Nanobody edits against a bacterial DUF192 domain-containing protein

The target is a bacterial DUF192 domain-containing protein, or possibly one domain of it. The binding site combines a helical segment with neighbouring loops. All structures and outcomes here are computed, and none has been tested by experiment.

Target sequence: MAKLINERTNQVILEDLRIAETFFSRFRGLMGVKSIPENSGLMITPCNSVHCFFMKFPIDVIFLDKENRVVHIMDSVKPGSISPIVRKAKYVIEANAYILNEKLQIGDKLIFNN

Starting nanobody (VHH) sequence: QVQLQESGGGLVQAGGSLRLSCAVSGSTSNVGMTGWYRQAPGKQREFVASILFDGETYYRDSVKGRFTISRDNAKNTVYLQMNSLKPEDTAVYYCNALAPNEGGGYRFALYWGQGTQVTVSS

Numbering is sequential along each chain and follows no antibody scheme. The target's helix presents Phe23, Phe24, Arg26, Phe27 and Arg28, and its loops contribute Met31, Pro46 to Ser49, His51, Phe53, Phe54, Ile82 and Ile85, among others. Every edit is made in the binder, on the best design so far, called the working design.

1. Should Asn30→Gly (CDR1), Tyr58→Phe (CDR2) and Pro100→Arg (CDR3) be made, predicted recognition of the target improves. Gly30 only grazes target Phe23, against which the asparagine rested. Phe58 keeps target Phe54 and adds target Gly32. Arg100 retains the contact with target Phe23, although its positive charge lies near target Arg26. Nearby CDR3 contacts also shift, and binder Gly105 gains a backbone hydrogen bond to target Asn48. No single edit can be credited, and all three are carried forward.

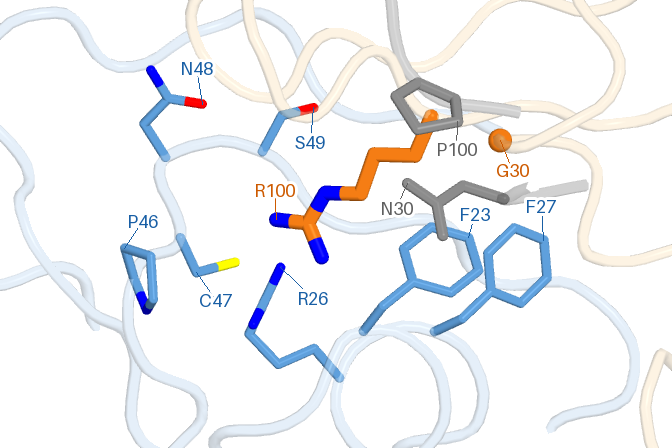
Pro100→Arg and Asn30→Gly near target Phe23, Arg26 and Phe27, with old side chains gray, new ones orange and target residues blue. Each close-up shows one of several predicted models, with close polar atoms joined by dashes; the text goes by what most predictions agree on, which may be fewer bonds.

2. If Phe53→Tyr (CDR2) is introduced, the predicted verdict is improved binding. The ring still lies against target Phe24, Phe27 and Arg28, and a hydrogen bond forms to the Phe24 backbone. The added hydroxyl probably explains the gain, supplying a polar anchor without sacrificing aromatic packing. In CDR3, binder Phe108 regains target Phe23 and the Gly105 bond disappears. Tyr53 is kept.

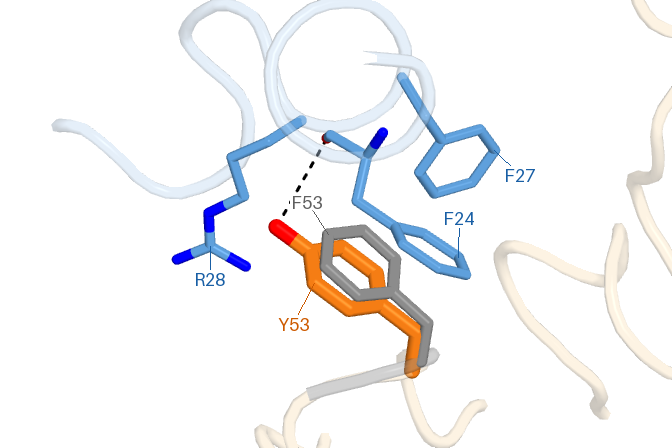
Phe53→Tyr with target Phe24, Phe27 and Arg28.

3. Introduce Gly32→Phe (CDR1) with Phe108→Leu and Leu110→Val (CDR3), and predicted binding declines steeply, leaving no reliable pose. In the working design, Gly32 skims target Phe24 and Phe27, Phe108 meets target Phe23, Phe27 and His51, and Leu110 meets target Phe53. Crowding at position 32 or lost hydrophobic bulk in CDR3 could be responsible. The edits are discarded.

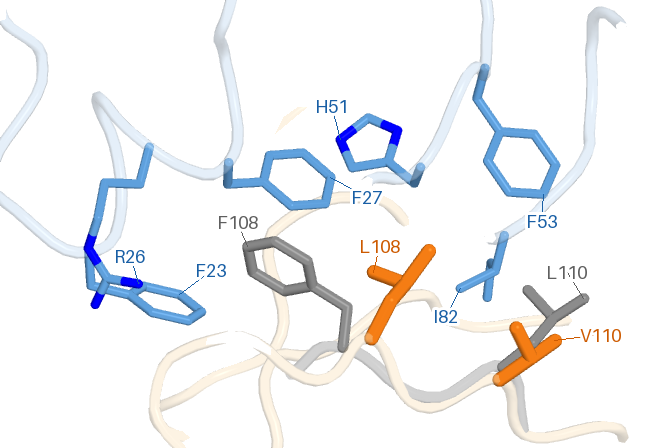
Phe108→Leu and Leu110→Val, overlaid on the earlier pose, with target Phe23, Phe27, His51 and Phe53.

4. Should Tyr53→Val (CDR2) and Leu98→Arg (CDR3) be made, modelled recognition deteriorates sharply, and the binder cannot be placed with confidence. Valine lacks both the ring and the hydroxyl that engage the target helix. Arginine brings a charge where leucine sat among target Phe27, His51, Phe53 and Ile82. Either could be costly, and neither is kept.

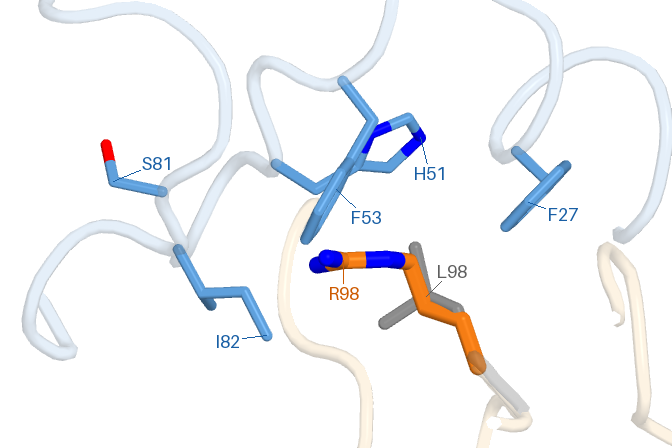
Leu98→Arg, overlaid on the earlier pose, with target Phe27, His51, Phe53 and Ile82.

5. If Phe58→Tyr (CDR2) and Tyr106→Arg (CDR3) are introduced, the computed verdict is impaired binding. Tyr58 holds target Phe54 but loses target Gly32. Tyr106 lay against target Pro46 and Cys47, whereas arginine keeps only Pro46 and approaches target Lys90. Reduced packing and repulsion between like charges are plausible causes. The working design stands.

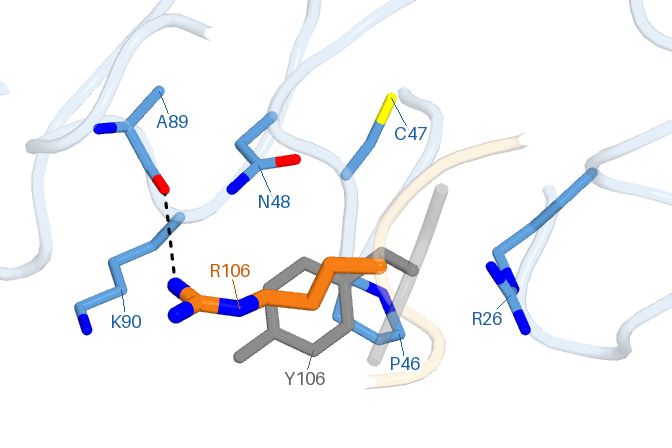
Tyr106→Arg with target Pro46, Cys47 and Lys90.

6. Introduce Gly32→Arg (CDR1) and Ser50→Lys (CDR2), and the prediction is a large decline in binding, without a dependable pose. Both edits put long, charged side chains where small residues faced aromatic rings: target Phe24 and Phe27 for Gly32, and target Phe54 for Ser50. Bulk, charge or both may be at fault. The pair is dropped.

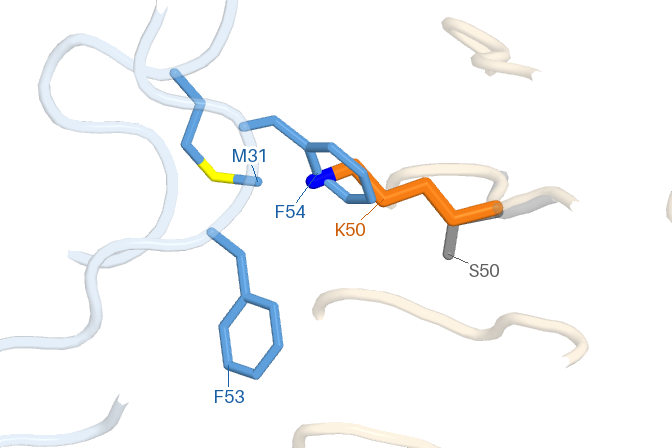
Ser50→Lys, overlaid on the earlier pose, with target Met31, Phe53 and Phe54.

7. Should Phe58→Tyr (CDR2) be made alone, predicted recognition continues essentially unaltered. Either ring contacts target Gly32 and Phe54, so the hydroxyl appears to matter little. This points to Tyr106→Arg as the likelier cause of the loss in step 5. Phe58 stays.

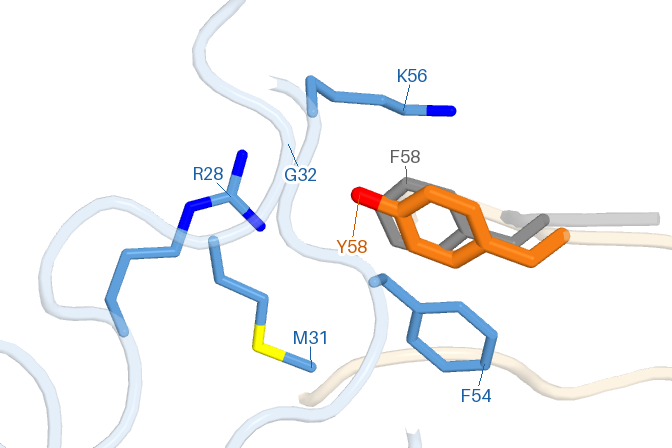
Phe58→Tyr with target Met31, Gly32, Phe54 and Lys56.

8. If Tyr53→Phe and Phe58→Tyr (CDR2) are introduced with Arg100→Met (CDR3), the predicted verdict is no appreciable change. Position 53 keeps its packing but loses the hydrogen bond, and Tyr58 exchanges target Gly32 for Met31. The uncharged Met100 reaches target Arg26 and Phe27 as well as Phe23, while binder Phe108 trades target Phe23 for Val50 and Ile82. New packing may offset the missing bond. The working design is retained.

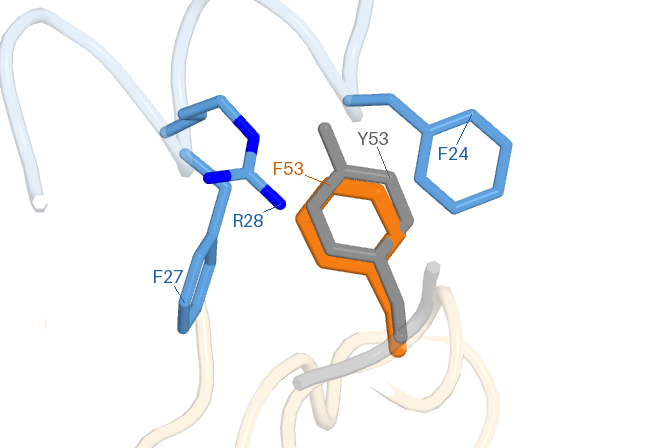
Tyr53→Phe with target Phe24, Phe27 and Arg28.

9. Introduce Tyr106→Trp and Phe108→Arg (CDR3), and computed binding falls heavily, with no trustworthy placement. Arginine replaces a ring set among target Phe23, Phe27 and His51, probably a poor environment for a charge. Tryptophan may also be too large beside target Pro46 and Cys47. The effects cannot be separated, and both edits are set aside.

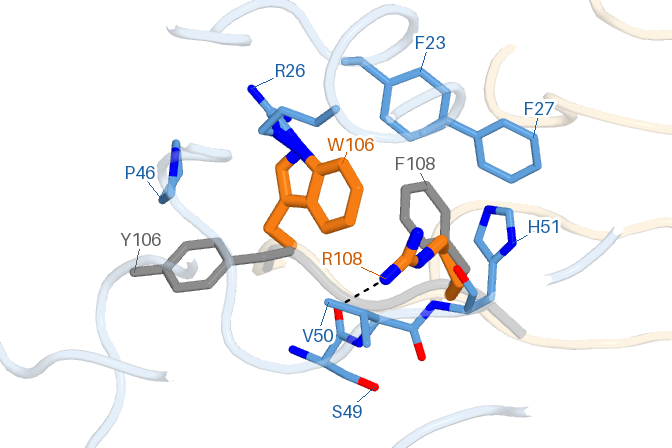
Phe108→Arg and Tyr106→Trp with target Phe23, Phe27, Pro46 and His51.

10. Should Asn101→Gly and Ala109→Tyr (CDR3) be made, predicted recognition improves. Position 101 has no persistent target contact before or after, and Tyr109 merely brushes target Ile82, where alanine made no steady contact. The contacts do not explain the gain, although an effect on loop shape is possible. Both edits enter the working design.

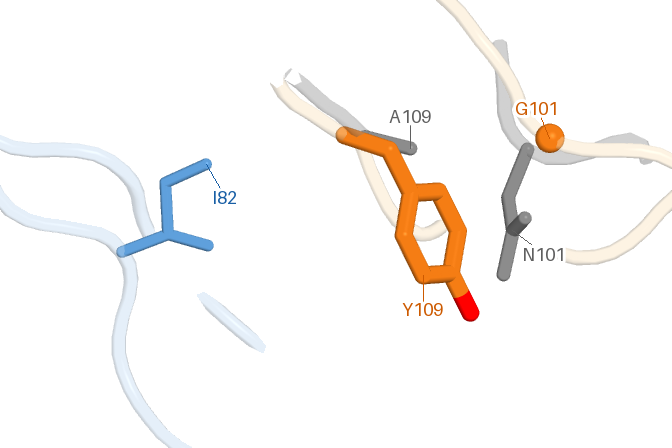
Ala109→Tyr and Asn101→Gly with target Ile82.

11. If Leu98→Gln (CDR3) is introduced, the modelled verdict is severe impairment, and no confident complex emerges. Glutamine is broadly similar in size to leucine but puts a polar amide among target Phe27, His51, Phe53 and Ile82. This isolated edit suggests that the position needs a nonpolar side chain, consistent with the arginine in step 4. Leu98 remains.

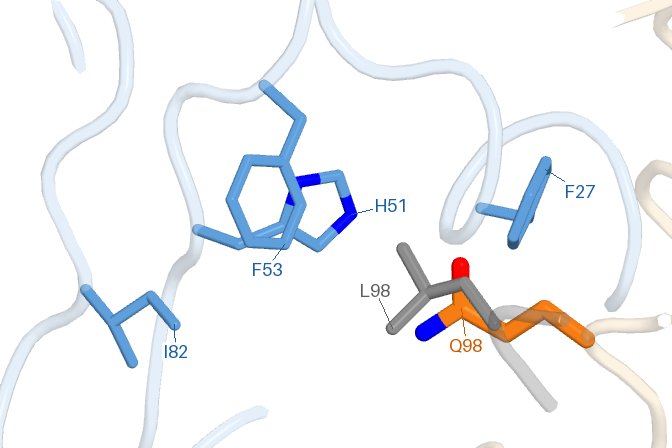
Leu98→Gln with target Phe27, His51, Phe53 and Ile82.

12. Introduce Ser29→Thr and Val31→Ala (CDR1) with Phe58→Tyr (CDR2), and predicted binding drops sharply, with no credible pose. Phe58 contacts target Gly32, Phe54 and Lys56, but tyrosine was tolerated there in step 7, so suspicion falls on the CDR1 pair. Ser29 and Val31 only graze target Phe24, too little to account for the loss, and they may instead support the loop's conformation. None of the edits is kept.

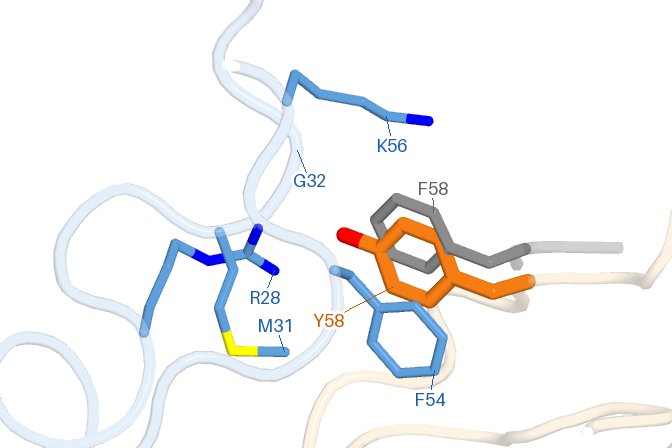
Phe58→Tyr with target Gly32, Phe54 and Lys56.

13. Should Asp54→Ala (CDR2), Phe108→Leu and Leu110→Phe (CDR3) be made, computed recognition deteriorates greatly, and the pose becomes unreliable. Alanine cannot form the salt bridge that Asp54 makes with target Arg28. Position 108 again loses its ring, and a larger residue at 110 may crowd target Phe53 and Ile82. Any of these could contribute, and all are discarded.

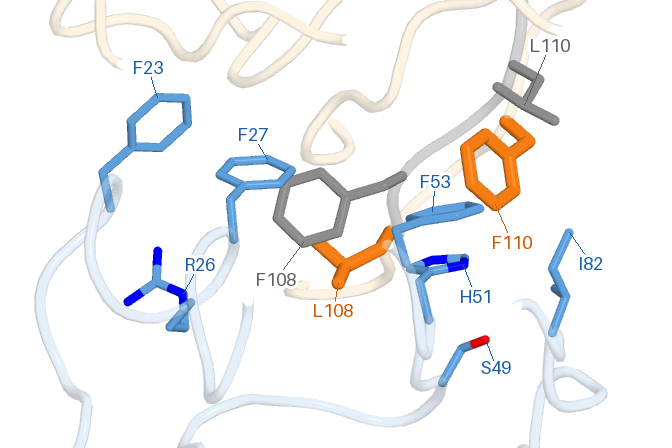
Phe108→Leu and Leu110→Phe with target Phe23, Phe27, His51, Phe53 and Ile82.

14. If Val31→Met (CDR1) and Leu52→Tyr (CDR2) are introduced, the predicted verdict is major impairment, without a settled pose. Binder Leu52 rests on target Met31, where tyrosine may not fit. Binder Val31, lightly touching target Phe24, was also replaced in step 12, so its branched shape may matter. The working design is unchanged.

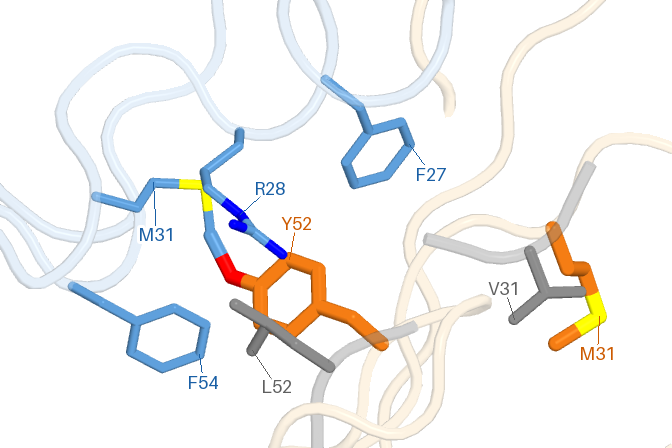
Leu52→Tyr and Val31→Met with target Phe27, Arg28, Met31 and Phe54.

15. Introduce Tyr53→Ala (CDR2) and Phe108→Leu (CDR3), and a large decline in binding is predicted, with no confident placement. The edits remove two rings that both contact target Phe27, along with the hydrogen bond to target Phe24. Lost aromatic packing on the helix is the likely cause, though each edit's share is unknown. Both are dropped.

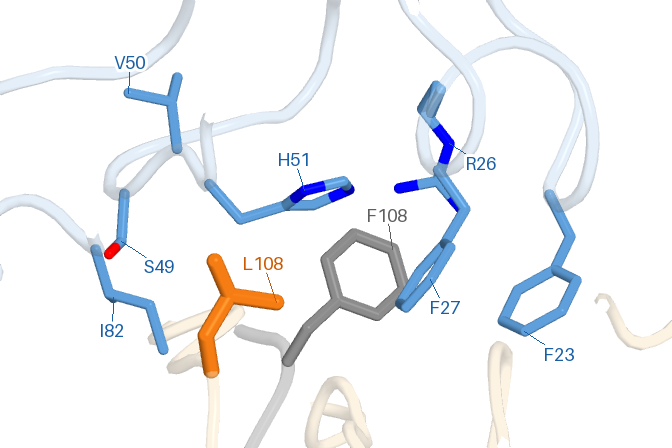
Phe108→Leu with target Phe23, Phe27 and His51.

16. Should Gly32→Asn (CDR1) and Ser50→Val (CDR2) be made, modelled recognition deteriorates severely, and no reliable complex forms. Even these modest enlargements may crowd target Phe24 and Phe27 at position 32, or target Phe54 at position 50. Neither edit adds charge, so limited space, or a backbone need for glycine, would better fit this step together with steps 3 and 6. Neither is kept.

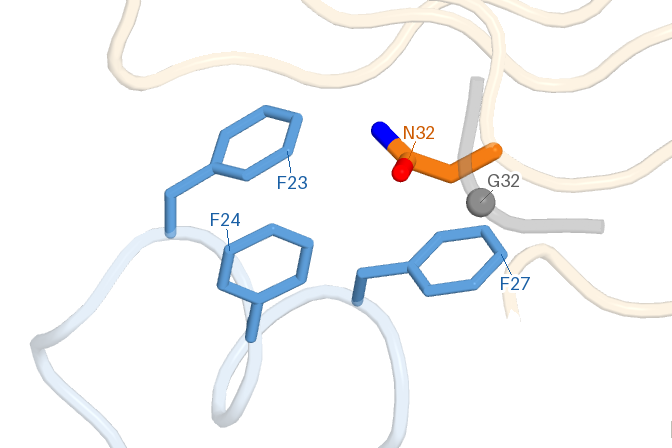
Gly32→Asn with target Phe23, Phe24 and Phe27.

The best design overall is that of step 10, carrying Asn30→Gly, Phe53→Tyr, Tyr58→Phe, Pro100→Arg, Asn101→Gly and Ala109→Tyr. It is predicted to bind far better than the starting nanobody, with moderate confidence in the interface.

Final sequence: QVQLQESGGGLVQAGGSLRLSCAVSGSTSGVGMTGWYRQAPGKQREFVASILYDGETFYRDSVKGRFTISRDNAKNTVYLQMNSLKPEDTAVYYCNALARGEGGGYRFYLYWGQGTQVTVSS

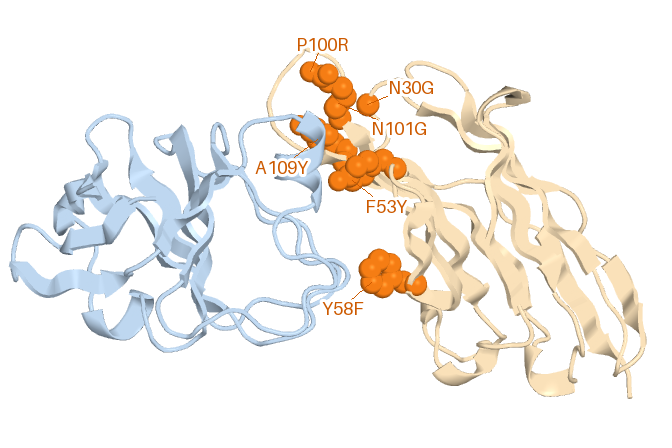
The final complex, with the target pale blue, the binder pale orange and side chains that differ from the start as orange spheres.

The predictions favor a binder that covers this target's aromatic surface with well-fitted hydrophobic side chains. Binder Leu98 should stay nonpolar among target Phe27, His51, Phe53 and Ile82, flanked by the aromatic Phe108 and the aliphatic Leu110. Binder position 53 favors a ring against the helix, preferably tyrosine, which can also bond to the backbone of target Phe24. Target Phe54 is covered by binder Met33, Phe47, Ser50 and either phenylalanine or tyrosine at 58. Binder Asp54 and Glu56 supply acidic partners for target Arg28, Leu52 meets target Met31, and Tyr106 lies against target Pro46 and Cys47.

The predictions disfavor polar or charged residues at binder position 98 most clearly. From combined edits only, they also argue against enlarging binder Gly32, Ser50 or Leu52, replacing Val31 or Leu110, removing the rings at 53 and 108, and placing a positive charge at 106 near target Lys90.